Target, a SnoaL-like domain-containing protein from Pseudonocardiaceae: MSEHPTPAEVVTDLIRSSAVGDFAHFAGLYTEDAPVDVRLFLPSPLRIDGAQGVLASVGGRDPSNLQNVEVHDLVIHQTGPDEVVAEWEYRGYARATGRPYRVHNAIVTTVENGRITRSRDYHDTVSVITNSGGREQLLAQLADPATWAARVNQD

Starting minibinder, 80 residues: MTKEEVLKKAKKLKDLMEKAKTDPEARKEAKEFNQENSIAFNFGFADFNNNKDSLSSDEKEFLKSFQKSLYDFLKDESKR

The predicted pose of the binder on its target:
Amino acid sequence: MSEHPTPAEVVTDLIRSSAVGDFAHFAGLYTEDAPVDVRLFLPSPLRIDGAQGVLASVGGRDPSNLQNVEVHDLVIHQTGPDEVVAEWEYRGYARATGRPYRVHNAIVTTVENGRITRSRDYHDTVSVITNSGGREQLLAQLADPATWAARVNQD
Amino acid sequence: MTKEEVLKKAKKLKDLMEKAKTDPEARKEAKEFNQENSIAFNFGFADFNNNKDSLSSDEKEFLKSFQKSLYDFLKDESKR
């Protein structure tokens, strides 16, 4: 019997932890040094380093804003012995907008010894930011052509 | 938001989190300030990632210390 949860079990735990707003548990699933690339962050990709960076990035979300969050259409593909691709949708209600909340997501994760050691994240960033009340901040970021030119480059 | 504005907000939050160790009003204020500014922090950190040479070694060390403090604070909050 394995002493560690499988990659699919870890990623399922990750996805469900975020839905209930348990961001400390969510972040604890990453190793200390795990690189996390939020590839579709706007206006440019966001690099997050390890469990500390993950919690700093998501832990400021107001859990009372996103209500009745449910996981829908979860599909997990084992793409290698330590690698999974997960696809899912979060659905709920966002107080910041007064509207239903729907966000499609995909991640490509490496899980070793029950912990995430690397992730590439592809979230619906516009929906995440706007449903978090950040619409005006996003518009300001996108309105600056110099910001766009500087931030189109990849690593 | 400029580098200076992001660093100023991070310094304020770090000070509030230190006071929060003994002061419940500071704890509430730290939580609220982080919630109000979490999106701005993420935009600022993405900008730093694209412009790493714009940060001094002191600024890089401060940001590491800040993230550690925030991590500890948020973990402690999750148990309350």

The site on the target includes a loop from Phe41 to Pro45, the strand residues Leu46 and Arg47, a helix from Ala51 to Gly59 with the loop after it, and a helical patch around Ile129 and Gln137. The binder faces it with its second and third helices. All structures and binding effects here are computed predictions, not experimental results.

Each design adds substitutions to the incumbent, the best binder so far.

## Design 1

What does Q35L+A46V+K68Y do to the starting binder? Gln35 rests on target Asp62, Ala46 on target Phe41 and Leu46, and Lys68 on target Gln52.

Predicted binding is greatly reduced, and the model cannot place the binder reliably. Branched valine may crowd a spot suited to alanine, though either other substitution could be responsible.

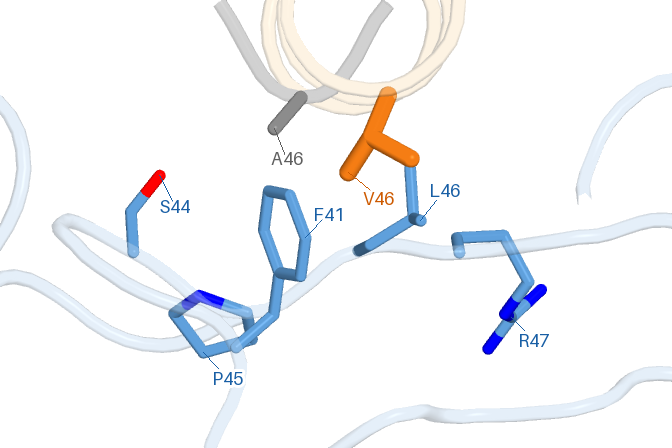
A46V, overlaid on the earlier pose near target Phe41 and Leu46, with the old side chain gray, the new one orange and target residues blue. The close-ups each come from a single predicted structure, whose polar contacts are dashed; some don't hold up in repeat predictions, and the text doesn't count them.

## Design 2

How does D47E+N49D+L74F fare? Asp47 forms a salt bridge with target Arg151, Asn49 grazes target Pro45 and Arg47, and Leu74 lies against target Leu55 and Gly59.

The modelled interface deteriorates sharply. With no dependable pose, the contacts cannot show which substitution is at fault.

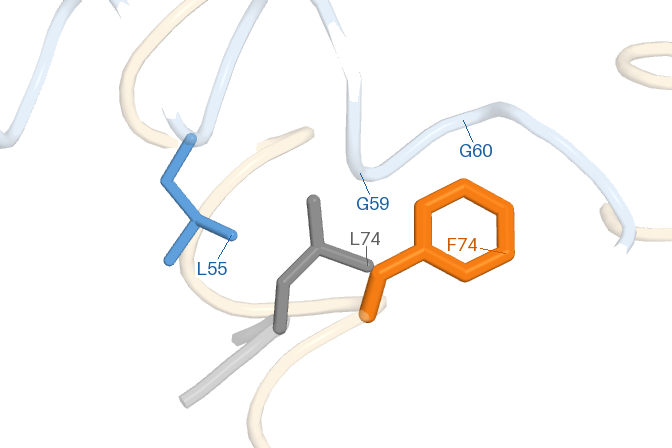
L74F beside target Leu55, Gly59 and Gly60.

## Design 3

What follows from S38L+I39T? Ser38 sits on target Gly60, and Ile39 on target Ser132 and Gln137.

This is a poorer predicted binder. Leu38 extends to target Arg61, but Thr39 keeps only Gln137. Binder Asn42 also loses a hydrogen bond to target Ser57, and binder Gln67 leaves target Ala56. The smaller, more polar threonine may cover its patch less well.

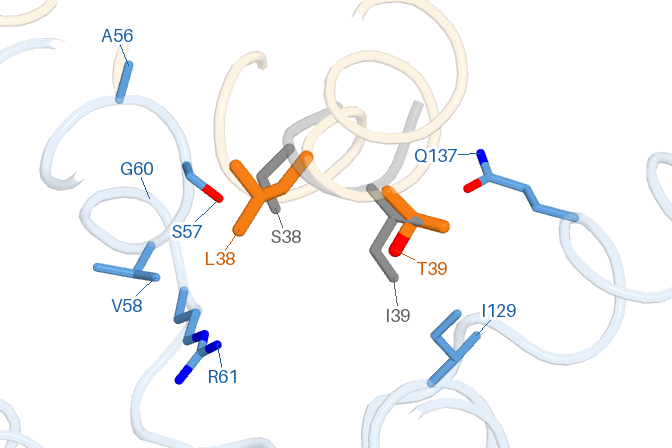
S38L+I39T with target Gly60, Arg61, Ile129 and Gln137.

## Design 4

What is the effect of A40S+K68R+K75E? Ala40 makes a backbone hydrogen bond to target Gln137, Lys68 meets target Gln52, and Lys75 brushes target Leu55.

Predicted affinity decreases steeply. All the new side chains only skim their targets, and the bond to Gln137 is gone. Binder Asn49 gains contact with target Arg47 while binder Gln67 loses target Ala56. Since serine retains the same backbone, the lost bond suggests a shifted pose.

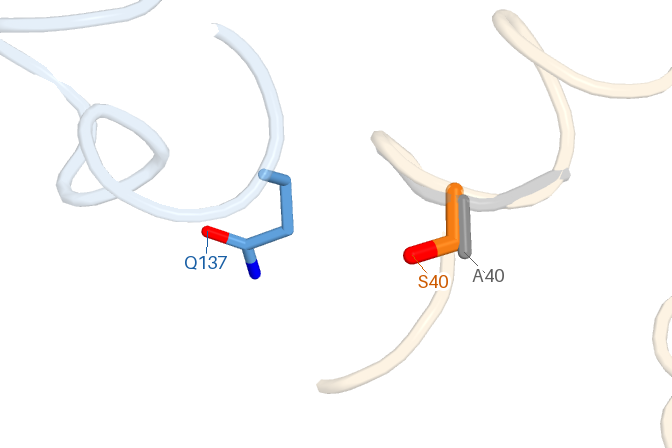
A40S next to target Gln137.

## Design 5

Where does E32K+N42Q lead? Glu32 has no lasting contact with the target. Asn42 lies against target Phe41 and Leu46 and hydrogen-bonds to both the backbone and side chain of target Ser57.

Predicted binding is reduced. Gln42 keeps only Phe41, Lys32 stays clear of the target, and binder Gln67 again loses target Ala56. Glutamine's extra methylene may misplace the amide in this setting, although the charge reversal could also matter.

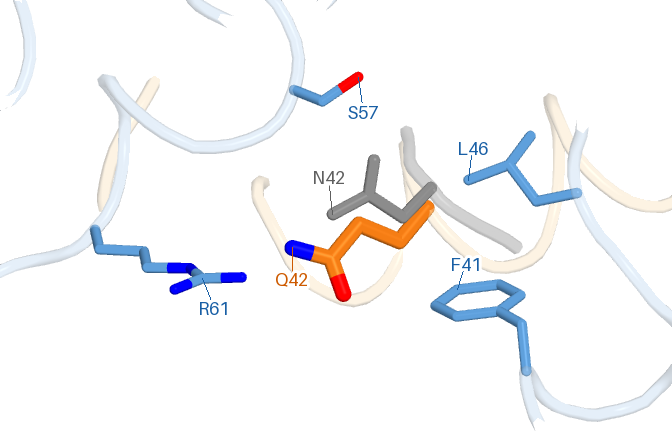
N42Q among target Phe41, Leu46, Ser57 and Arg61.

## Design 6

What happens with A46P+N49S? Ala46 nestles against target Phe41 and Leu46, while Asn49 lightly touches target Pro45 and Arg47.

The result is a much poorer predicted binder with no settled pose. Proline lacks the backbone NH that a helix needs, so it plausibly distorts the second helix.

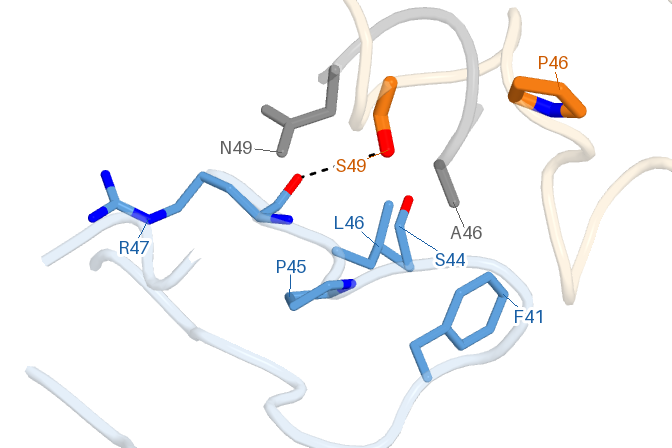
A46P+N49S along target Phe41 and Ser44 to Arg47.

## Design 7

How does the binder respond to D47E+N49Q+S78E? Asp47 pairs with target Arg151, Asn49 skims target Pro45 and Arg47, and Ser78 just reaches target Ala24.

The modelled interface deteriorates. Gln49 gains a hydrogen bond to the backbone of target Arg47, but Glu47 loses the salt bridge, and Glu78 settles on Ala24 near the negative target Asp22. Binder Ile39 and Phe43 lose target Ser132 and Pro43, respectively. Charge repulsion and looser packing may outweigh the new bond.

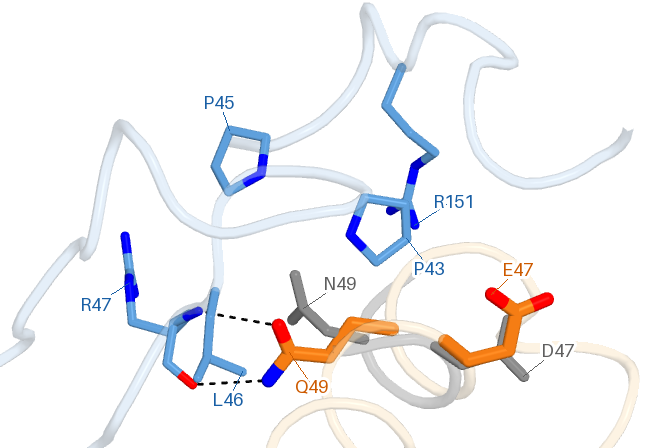
N49Q+D47E with target Pro43, Pro45, Arg47 and Arg151.

## Design 8

What comes of I39N+F43L? Ile39 touches target Ser132 and Gln137. Phe43 sits among target Phe41, Leu42, Pro43, Ile129, Gln137, Leu138 and Gln141.

Predicted affinity decreases greatly. Asn39 makes no stable contact, Leu43 retains only Phe41, and binder Ala40 loses its bond to target Gln137, though binder Gln67 picks up target Gln52. Both substitutions remove nonpolar surface, probably leaving this largely hydrophobic pocket underfilled.

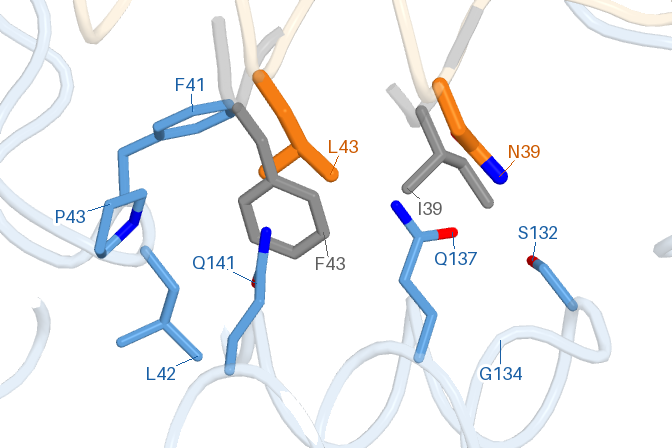
F43L+I39N near target Phe41, Leu42, Pro43, Gln137 and Gln141.

## Design 9

What does L70F+K75H bring? Leu70 rests on target Ala56, and Lys75 grazes target Leu55.

Predicted binding is strongly reduced, and the binder's placement becomes uncertain. A phenyl ring may be too bulky against Ala56, but the histidine's share is unknown.

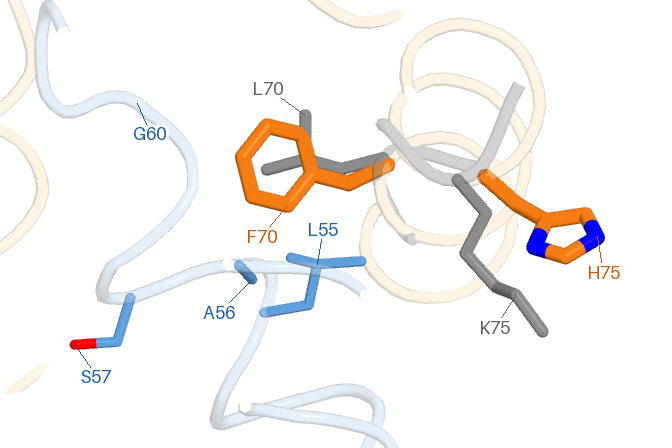
L70F+K75H, overlaid on the earlier pose beside target Leu55, Ala56, Ser57 and Gly60.

## Design 10

How does N34D+F45L turn out? Asn34 has only glancing contact with target Gly59 and Gly60, as does Phe45 with target Leu46.

The modelled interface deteriorates severely, leaving no reliable pose. Such faint contacts do not explain the result. Phe45 might support the binder's own fold, or a charge might be unwelcome beside the glycines.

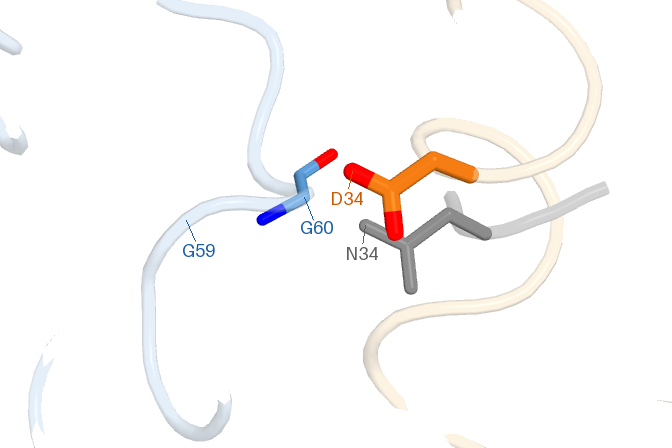
N34D near target Gly59 and Gly60.

## Design 11

What changes with S38Y+D47I? Ser38 touches target Gly60, and Asp47 holds the salt bridge to target Arg151.

Predicted binding is improved, and this design becomes the incumbent. Tyr38 covers target Gly60 and Arg61, while Ile47 only brushes target Ser44 and Gln141. The salt bridge is therefore dispensable here. A flat ring suits the exposed backbone of a glycine and may supply the gain, although neither substitution is tested alone.

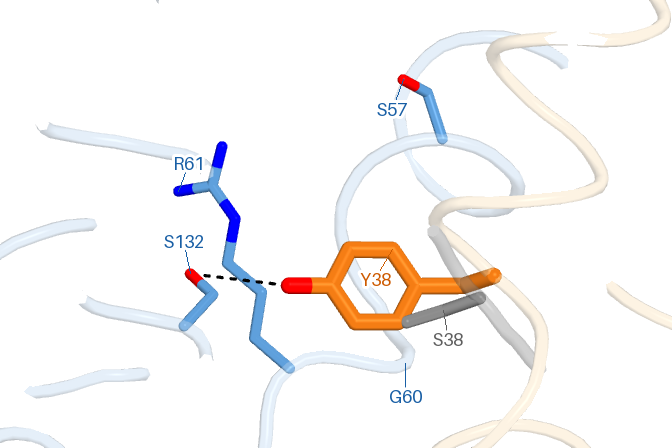
S38Y with target Ser57, Gly60, Arg61 and Ser132.

## Design 12

What does Q67D+K75L do to this incumbent? Gln67 now only skims target Gln52, Gly53 and Ala56, and Lys75 grazes target Leu55.

Predicted affinity decreases sharply, and no trustworthy pose emerges. Aspartate is short and a poor helix former, either of which could hurt, but this design alone cannot separate the substitutions.

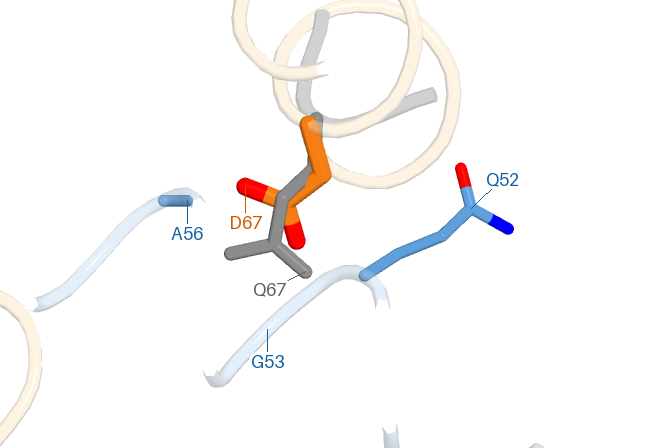
Q67D facing target Gln52, Gly53 and Ala56.

## Design 13

And what of Q67E+K75L? Again, Gln67 lightly touches target Gln52, Gly53 and Ala56, and Lys75 lightly touches target Leu55.

This is a better predicted binder and the new incumbent. Glu67 hydrogen-bonds to Gln52 and lies against it and Gly53, while Leu75 makes a nonpolar contact with Leu55. Binder Asn50 gains a bond to the backbone of target Pro45, and binder Tyr71 loses target Ala51.

Designs 12 and 13 differ only at position 67, so the model clearly prefers glutamate to aspartate, probably for its reach. The gain over the previous incumbent could come from either substitution.

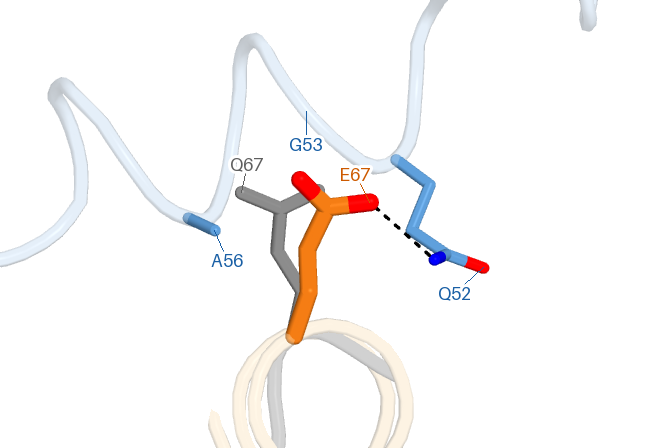
Q67E facing target Gln52, Gly53 and Ala56.

## Design 14

What results from N34H+I39W+L74Y? Asn34 skims target Gly59 and Gly60, Ile39 now rests only on target Gln137, and Leu74 meets target Leu55 and Gly59.

The modelled interface improves, and all three substitutions enter the incumbent. Trp39 spreads across target Phe41, Val128, Ile129 and Gly134 and hydrogen-bonds to target Ser132. His34 and Tyr74 both settle on Gly60. Binder Tyr38 gains target Val58 and a bond to the backbone of target Ser57, binder Tyr71 regains target Ala51, and binder Asn42 loses some packing.

Tryptophan appears to fill space that isoleucine leaves open, though the credit belongs to the combination.

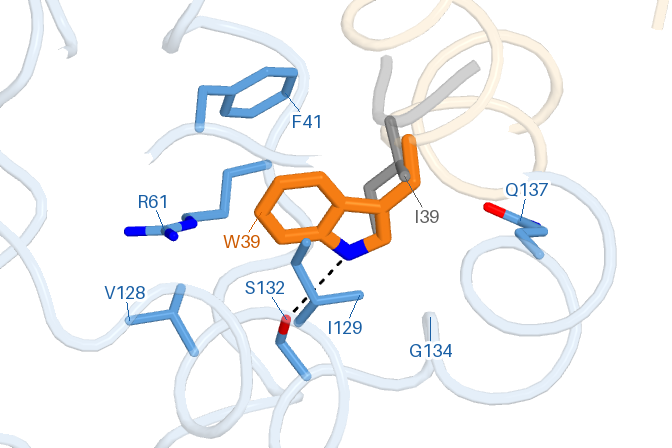
I39W among target Phe41, Val128, Ile129, Ser132 and Gly134.

## Design 15

How does Y38K+L70V+S78E compare? Tyr38 bonds to the backbone of target Ser57 and covers target Val58, Gly60 and Arg61. Leu70 touches target Ala56, and Ser78 grazes target Ala24.

Predicted binding is greatly reduced. Lys38 keeps the backbone bond but loses Val58 and brings a positive charge near Arg61. Val70 still touches Ala56, Glu78 again approaches target Asp22, and binder Asn42 loses a bond to Ser57. Two pairings of like charges offer a plausible explanation.

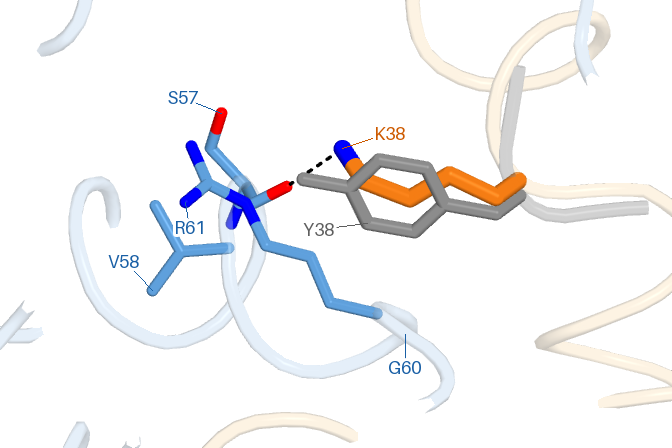
Y38K beside target Ser57, Val58, Gly60 and Arg61.

## Design 16

What is the outcome of N42Q+E67F+Y74L? Asn42 touches target Phe41 and bonds to target Ser57, Glu67 bonds to target Gln52, and Tyr74 spans target Leu55, Gly59 and Gly60.

It is a far poorer predicted binder. Unlike in design 5, Gln42 preserves the Ser57 bonds. Phe67 trades Gln52 and Gly53 for target Ala56, Leu74 falls short of Gly60, and binder Tyr71 loses target Ala51. These losses along the third helix seem the likelier cause.

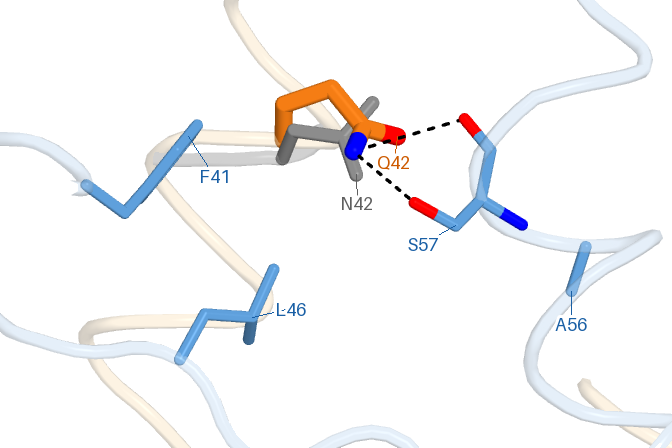
N42Q with target Phe41, Leu46, Ala56 and Ser57.

## Design 17

How does H34A+W39I+E67F perform? His34 lies on target Gly60, Trp39 covers the patch around target Phe41 and Val128 and bonds to target Ser132, and Glu67 bonds to target Gln52.

Predicted affinity decreases substantially. Ala34 scarcely reaches Gly60, Ile39 touches only target Ile129 and Gln137, and Phe67 again shifts to target Ala56. Binder Tyr71 loses target Ala51 once more. Reduced coverage and the missing hydrogen bonds probably both contribute.

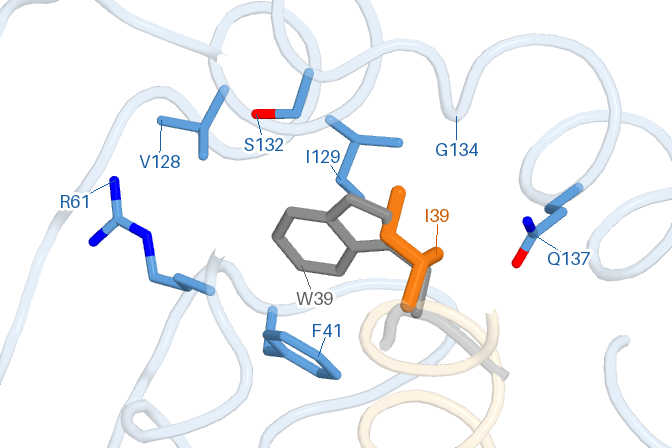
W39I among target Phe41, Val128, Ile129, Ser132 and Gln137.

## The best design and its lessons

Design 14 is the best overall. It carries N34H+S38Y+I39W+D47I+Q67E+L74Y+K75L, has a confidently modelled interface, and is a far better predicted binder than the starting design.

Final sequence: MTKEEVLKKAKKLKDLMEKAKTDPEARKEAKEFHQENYWAFNFGFAIFNNNKDSLSSDEKEFLKSFEKSLYDFYLDESKR

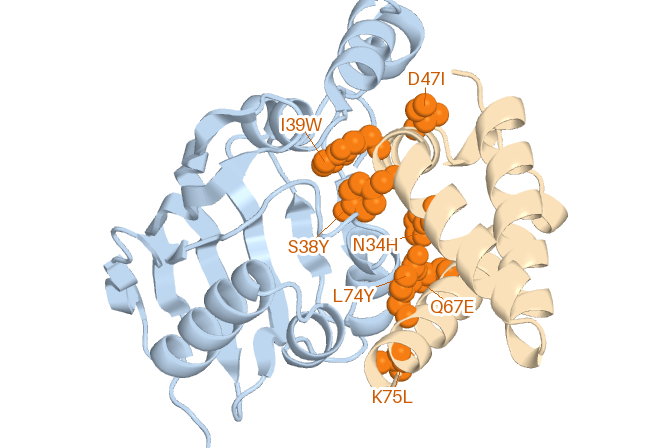
The final complex, with the target pale blue, the binder pale orange and side chains that differ from the start as orange spheres.

On the binder's second helix, the predictions favor large aromatics: Phe43 and Trp39 in the hydrophobic region around target Phe41 and Ile129, and Tyr38 and His34 over target Gly60. Beside them, the best design keeps Asn42 bonded to target Ser57, a small Ala46 against target Phe41 and Leu46, and Asn49 and Asn50 bonded to target Arg47 and Ser44. Position 47 need not be acidic.

On the third helix, they favor Glu67, long and polar enough to bond to target Gln52, with Leu70, Tyr71, Tyr74 and Leu75 covering the target helix around Leu55 and Ala56.

They disfavor aspartate at 67 most directly. Combined substitutions also argue against phenylalanine at 67, smaller side chains at 39 and 43, valine or proline at 46, a positive charge near target Arg61 and a negative charge near target Asp22.